The target is F-box only protein 36b, from Acanthomorphata.

Target sequence: MASLLTEPLFEISGSGPPPNNNFYSLTVTKAEVIWRWWRISPRSVYRTSKPGQLKESHQDFLDDPELQRDVSMVFGLHILQYIKALCQGHYDYLERLPDSLLLRIINYLELEHVVQLERTSHKLRQLCGSEEFWEQAVRQRCNTVSADVAALALQVGWRSIFFTHKLQLQKLISRRKLKSEELPHPGVAPELSLGTDSHSDPRSSSHCEDQNPEQTCGSKS

Starting minibinder: MSEELLEEIKELPKEMLKVLQEKIKLALEVMESMPSPEQKKKFKKRAGKVLKLQAKMIKAAIKLFDDAIASGASSEELREILDQWKEALQ

In silico complex, binder last:
């Protein structure tokens, strides 16, 4: 079960209501409900008390009315209600969304919230670190992405494109084009010949300039 | 786009906010049931962070629907998104 909560999902401890002489601890992990108890002794220097422990899967807890009653008697009905919701997986619906929809939603978040999501689960960390996420982030910020930018992203990654300033990006694209046209006749002349037809290809230009926000996006902020 | 679909899209944010409000209410009751101030503070910080992120995700989902409508998304695309959210809310 993926969740916005980090493990342990929930912890609570306290004394039972009088005349109960036990101290209780309840922990909910992603897999289990862990119930522990200790006898509270007013004179215990020479007494040993062995703690009790019960571990149940989430489904076993939901099917255990005796343990549920004990939890309610010690911590109250609202604590029990909360633990049952955690065990049912009903507390956080975000992990039930298909990955493609979740990626689209996450791209509407401010970057600080994306960072917070990365810390909540392995699934969300994978999604927020994916090339698909960063490609969508670039395309959402820019109306169009040029073929040159897309080709560079295949080499350096879409995350790098997202954080690269416009002027630096133009330099990298220019260097990439110069190399691809540097020596159109391979191996014929061991002596390098400059002036082989450097070809500026107008067909590769597009509206990455609508990214005026990005390549020119830096100019907005 | 059918009038029924538009009504369901308008109702979805209300349903998501209602679920969030119920979770906030339960979180407040859990805090009141906590045995010590230290446990209340720890729970408030953790639950508050989660509820705040859920509220931001609801706002993001509303923007996604608005942008999809504005960009001329088909009724089939809007229905699919709506159904995925409804299933997740169950």
């Amino acid at each position: 079960m993926a969740s916005l909560l980090t493990e342990p999902l929930f912890e609570i401890s306290g004394s039972g209501p009088p005349p109960n002489n036990n101290f209780y601890s309840l922990t909910v992990t992603k897999a289990e409900v862990i119930w522990r108890w200790w006898r509270i002794s007013p004179r215990s220097v020479y007494r040993t008390s062995k703690p009790g422990q019960l571990k149940e899967s989430h489904q076993d807890f939901l099917d255990d009315p005796e343990l549920q009653r004990d939890v309610s008697m010690v911590f109250g009905l609202h604590i029990l209600q909360y633990i049952k919701a955690l065990c049912q997986g009903h507390y956080d619906y975000l992990e039930r969304l298909p990955d493609s929809l979740l990626l689209r939603i996450i791209n509407y978040l401010e970057l600080e919230h994306v960072v917070q999501l990365e810390r909540t689960s392995h699934k969300l960390r994978q999604l927020c670190g994916s090339e698909e996420f960063w490609e969508q982030a670039v395309r959402q910020r820019c109306n169009t992405v040029s073929a040159d930018v897309a080709a560079l992203a295949l080499q350096v990654g879409w995350r790098s494109i997202f954080f690269t300033h416009k002027l630096q990006l133009q330099k990298l694209i220019s260097r990439r084009k110069l190399k691809s046209e540097e020596l159109p006749h391979p191996g014929v002349a061991p002596e390098l010949s400059l002036g082989t037809d450097s070809h500026s290809d107008p067909r590769s230009s597009s509206h990455c300039e609508d990214q005026n926000p990005e390549q020119t996006c830096g100019s907005k902020s | 786009m059918s009038e029924e679909l538009l009504e369901e899209i308008k109702e979805l944010p209300k349903e998501m906010l209602k679920v969030l409000q119920e979770k906030i209410k339960l979180a407040l009751e859990v805090m009141e049931s906590m045995p010590s101030p230290e446990q209340k503070k720890k729970f408030k910080k953790r639950a508050g962070k989660v509820l705040k992120l859920q509220a931001k995700m609801i706002k993001a989902a509303i923007k996604l629907f608005d942008d999809a409508i504005a960009s001329g998304a088909s009724s089939e695309e809007l229905r699919e998104i709506l159904d995925q959210w409804k299933e997740a809310l169950q």

All structures and outcomes here come from comparing computed models, and none is measured.

## Mutant 1: D67L

Binder D67, on helix 2, hydrogen-bonds to target Y108 and rests against it. Should we worry that D67L wrecks binding?

Result: No, predicted binding is about the same, and the starting design remains the incumbent, our best so far. Leucine still lies against Y108, suggesting that the hydrogen bond is dispensable.

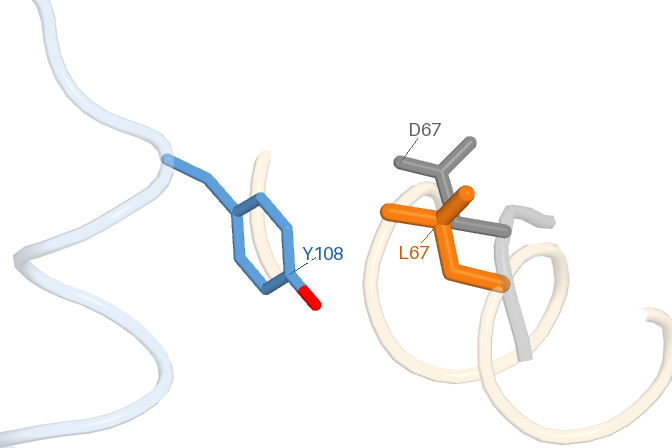
D67L beside target Y108, with the old side chain gray, the new one orange and the target blue. Throughout, dashed lines are the polar contacts of just the one model drawn; the discussion ignores those that don't recur across predictions.

## Mutant 2: M34A and I58S

Binder M34, in a loop, touches target F10 and I12, while I58 on helix 2 grazes target Y93. Do M34A and I58S improve recognition?

Result: No, predicted recognition is far worse. Neither new residue holds a steady contact, and binder E29 loses target H78. Uncovering the hydrophobic target strand may be costly, though serine could also destabilize the binder's helix.

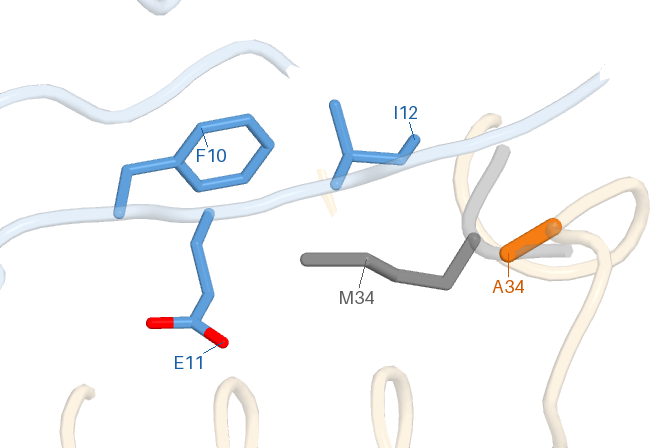
M34A beside target F10, E11 and I12.

## Mutant 3: Q39I and Q54F

On helix 2, binder Q39 hydrogen-bonds to the backbone of target S13, and Q54 brushes target L4, Y91, D92 and L94. Is binding preserved, improved or reduced following Q39I and Q54F?

Result: Greatly reduced, the model predicts. F54 meets target Y93, but isoleucine cannot supply the side-chain hydrogen bond, and binder V30, M34 and P35 lose contacts with target F10 or I12. A loosened hold on that strand is plausible, with either replacement responsible.

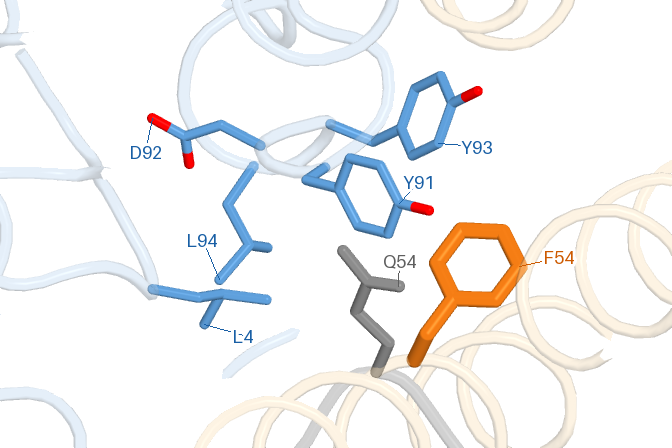
Q54F among target L4, Y91, D92, Y93 and L94.

## Mutant 4: E77R

Binder E77, on helix 3, forms a salt bridge with target R104. Might E77R ruin binding?

Result: No, modelled binding hardly changes, and the incumbent stays. Two positive charges now sit close together, so this pairing apparently matters little.

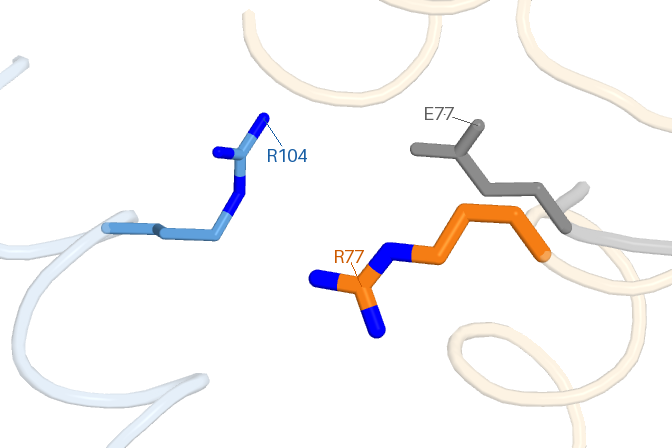
E77R beside target R104.

## Mutant 5: S33Y and I58L

Binder S33, on helix 1, touches target I79, and binder I58 just reaches target Y93. Do S33Y and I58L confer better recognition?

Result: No, predicted recognition is essentially unaffected, and neither is kept. Y33 covers target H78 and I79, while L58 has no steady contact. Binder L26 loses target Q81 and Y82, perhaps offsetting any gain.

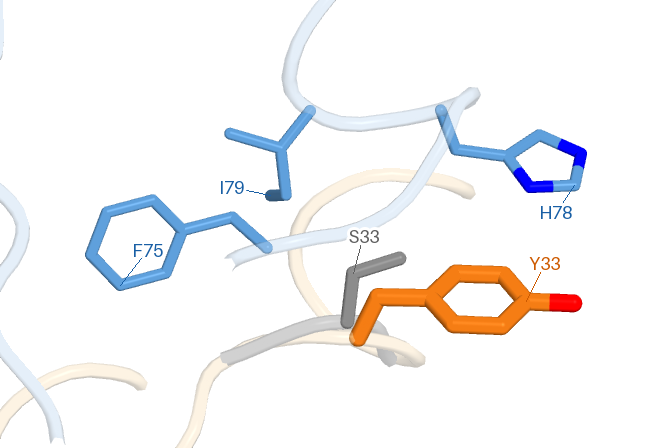
S33Y beside target F75, H78 and I79.

## Mutant 6: F43V and K56R

On helix 2, binder F43 nestles against target F10 and Y82, and K56 against target H113. Do F43V and K56R preserve, improve or reduce binding?

Result: Predicted binding falls sharply. R56 adds a hydrogen bond to H113, but V43 scarcely reaches F10. Valine is probably too small to complete the aromatic cluster, although neither replacement is tested alone.

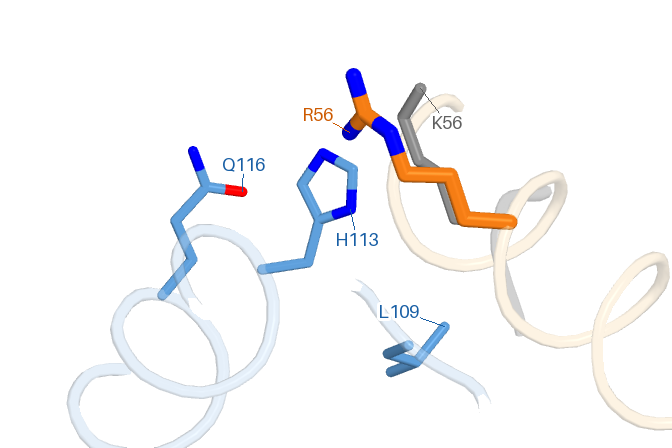
K56R beside target L109, H113 and Q116.

## Mutant 7: P35K

Binder P35, in the loop, sits against target I12 and F75. Is P35K cause for concern?

Result: No, it seems to leave predicted binding alone, and the incumbent stands. Lysine finds no steady partner, but binder Q39 now touches I12, which may compensate.

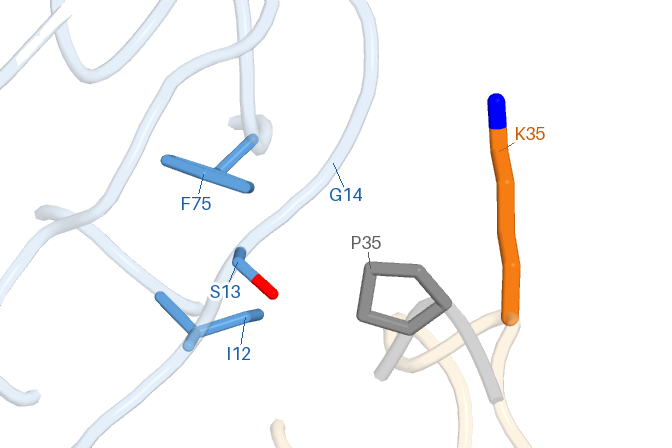
P35K beside target I12, S13, G14 and F75.

## Mutant 8: Q54E

Binder Q54 only skims target L4, Y91, D92 and L94. Does Q54E improve recognition?

Result: Yes, predicted recognition improves, and this mutant becomes the incumbent. E54 hydrogen-bonds to target Y93, plausibly because a carboxylate is a good acceptor for tyrosine's hydroxyl. Binder M16, V19 and K49 also gain contacts with target Y93, Y91 and Q116, respectively, so the benefit may be distributed.

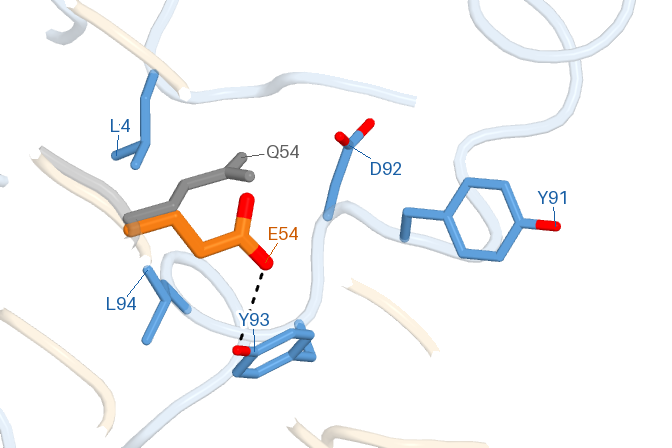
Q54E among target L4, Y91, D92, Y93 and L94.

## Mutant 9: R46S and K56V

Binder R46, on helix 2, hydrogen-bonds to target T6 and the backbone of T6 and P8; binder K56 touches target H113. Is binding preserved, improved or reduced after R46S and K56V?

Result: Preserved, by prediction, and the incumbent is unchanged. S46 loses those bonds, while V56 touches target L109 and H113. Either the arginine contributes little or new packing makes up for it.

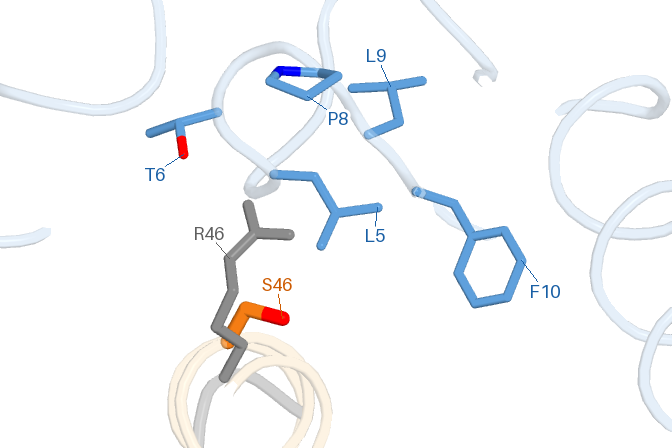
R46S beside target L5, T6, P8, L9 and F10.

## Mutant 10: K49E and E54L

The backbone of binder K49 hydrogen-bonds to target Q116, and binder E54 bonds to target Y93. Should we fear that K49E and E54L harm binding?

Result: Yes, binding is predicted to worsen. Both bonds disappear, and L54 settles against target L4. Losing glutamate 54 may undo its earlier benefit, but the charge reversal at 49 could contribute.

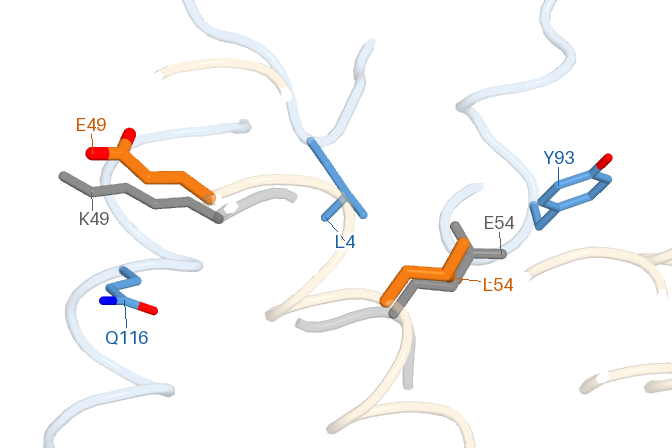
E54L and K49E with target L4, Y93 and Q116.

## Mutant 11: E29Y

Binder E29, on helix 1, leans on target H78. Does E29Y sharpen recognition?

Result: No, computed recognition is about the same, so the incumbent remains. Tyrosine touches H78 too, suggesting that this contact needs no negative charge.

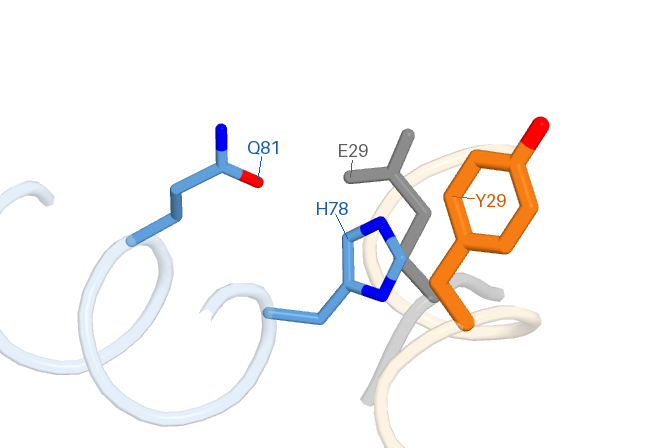
E29Y beside target H78 and Q81.

## Mutant 12: R46W and V50R

Binder R46 bonds to target T6 and P8, and one helical turn along, V50 touches target L4 and L5. Is binding preserved, improved or reduced with R46W and V50R?

Result: Reduced, in the prediction. W46 moves to target L9 and R50 to target T120. Since mutant 9 tolerates losing R46, suspicion falls on putting a charge beside two leucines, though tryptophan's bulk may also hurt.

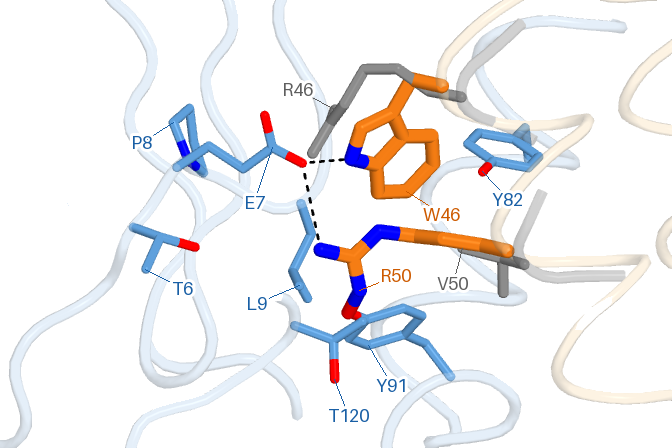
R46W and V50R with target T6, E7, P8, L9, Y82, Y91 and T120.

## Mutant 13: E29G and W85F

Binder E29 touches target H78, while W85 on helix 3 lies against target Y93, L94, L97, L101 and I105. Should we worry about E29G and W85F?

Result: No, they are expected to enhance binding, and both join Q54E in the new incumbent. G29 hardly reaches H78, F85 keeps L97, L101 and I105, and binder L26 gains target Q81 and Y91. Smaller residues may let the helices seat better, but neither earns the credit alone. Binder E54 loses its bond to Y93, so that bond appears inessential.

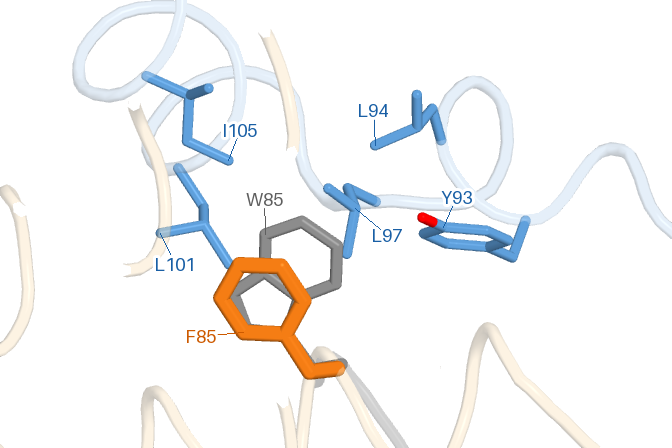
W85F among target Y93, L94, L97, L101 and I105.

## Mutant 14: D67P

Binder D67 still touches and hydrogen-bonds to target Y108. Does D67P improve recognition?

Result: No, predicted recognition holds level, and D67 stays. Proline only grazes Y108, again suggesting that this position contributes little.

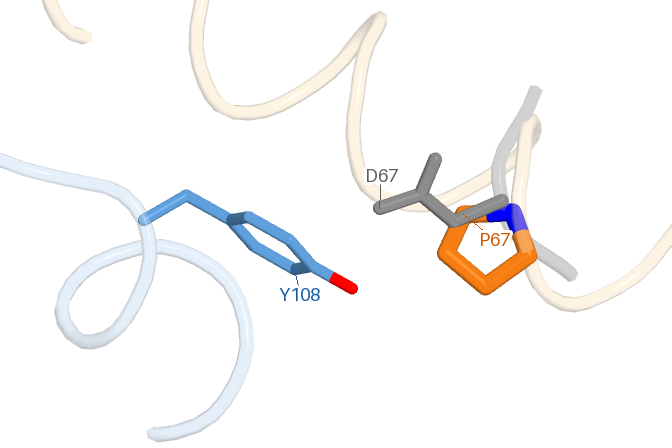
D67P beside target Y108.

## Mutant 15: E22H

Binder E22, on helix 1, rests against target Y91. Does E22H preserve, improve or reduce binding?

Result: Modelled binding is preserved, and the incumbent stays. Histidine makes the same contact, which probably depends little on charge.

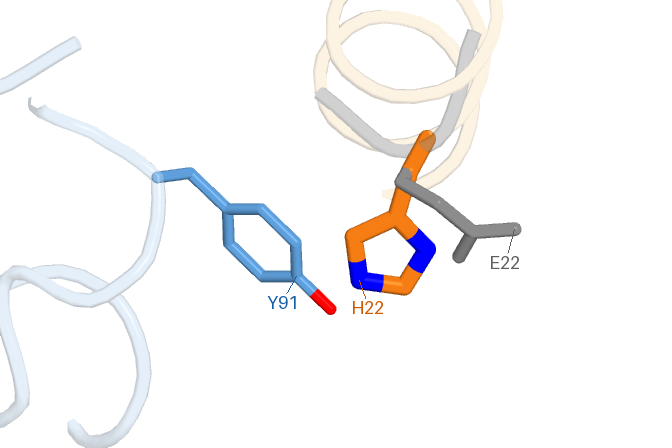
E22H beside target Y91.

## Mutant 16: F85Y

Binder F85 contacts target L97, L101 and I105. Could F85Y spoil binding?

Result: No, predicted binding is much the same, and F85 is retained. Tyrosine keeps these partners and adds target Y93, while binder L64 loses I105. The site seems to accept either single ring.

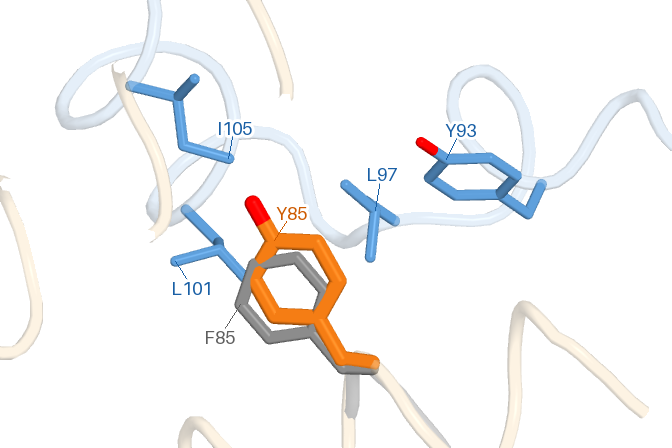
F85Y among target Y93, L97, L101 and I105.

## Mutant 17: E54Q and F85W

Binder E54 now touches target L4, and binder F85 touches target L97, L101 and I105. Does restoring the starting residues, with E54Q and F85W, improve recognition?

Result: No, predicted recognition worsens. Q54 merely brushes target D92 and Y93, W85 keeps the same partners, and binder V19 and E22 lose target Y91. Only E29G remains from the accepted replacements, so it apparently cannot deliver their whole benefit.

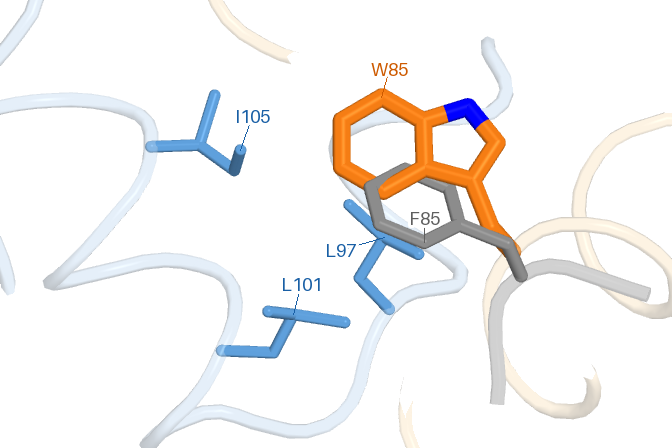
F85W beside target L97, L101 and I105.

## What the target wants

The best design is mutant 13, carrying E29G, Q54E and W85F. It is predicted to bind far better than the start, with a confidently modelled interface.

Final sequence: MSEELLEEIKELPKEMLKVLQEKIKLALGVMESMPSPEQKKKFKKRAGKVLKLEAKMIKAAIKLFDDAIASGASSEELREILDQFKEALQ

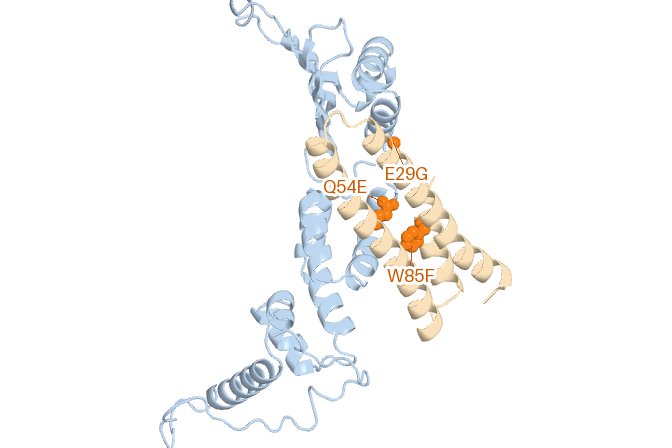
The final complex, with the target pale blue, the binder pale orange and the changed side chains as orange spheres.

The predictions favor glutamate at binder position 54, the only replacement to help when tested alone, and phenylalanine or tyrosine at 85, facing target L97, L101 and I105. They also favor keeping the binder's hydrophobic M34, hydrogen-bonding Q39 and aromatic F43 along the target strand from F10 to S13, and nonpolar V50 against target L4 and L5, though these preferences are inferred from paired replacements.

Binder positions 22, 29, 35, 67 and 77 appear tolerant, and several polar contacts can go at little predicted cost. The changes to avoid are probably shrinking 34 or 43, removing the hydrogen bond at 39, putting a charge at 50, and making 54 hydrophobic.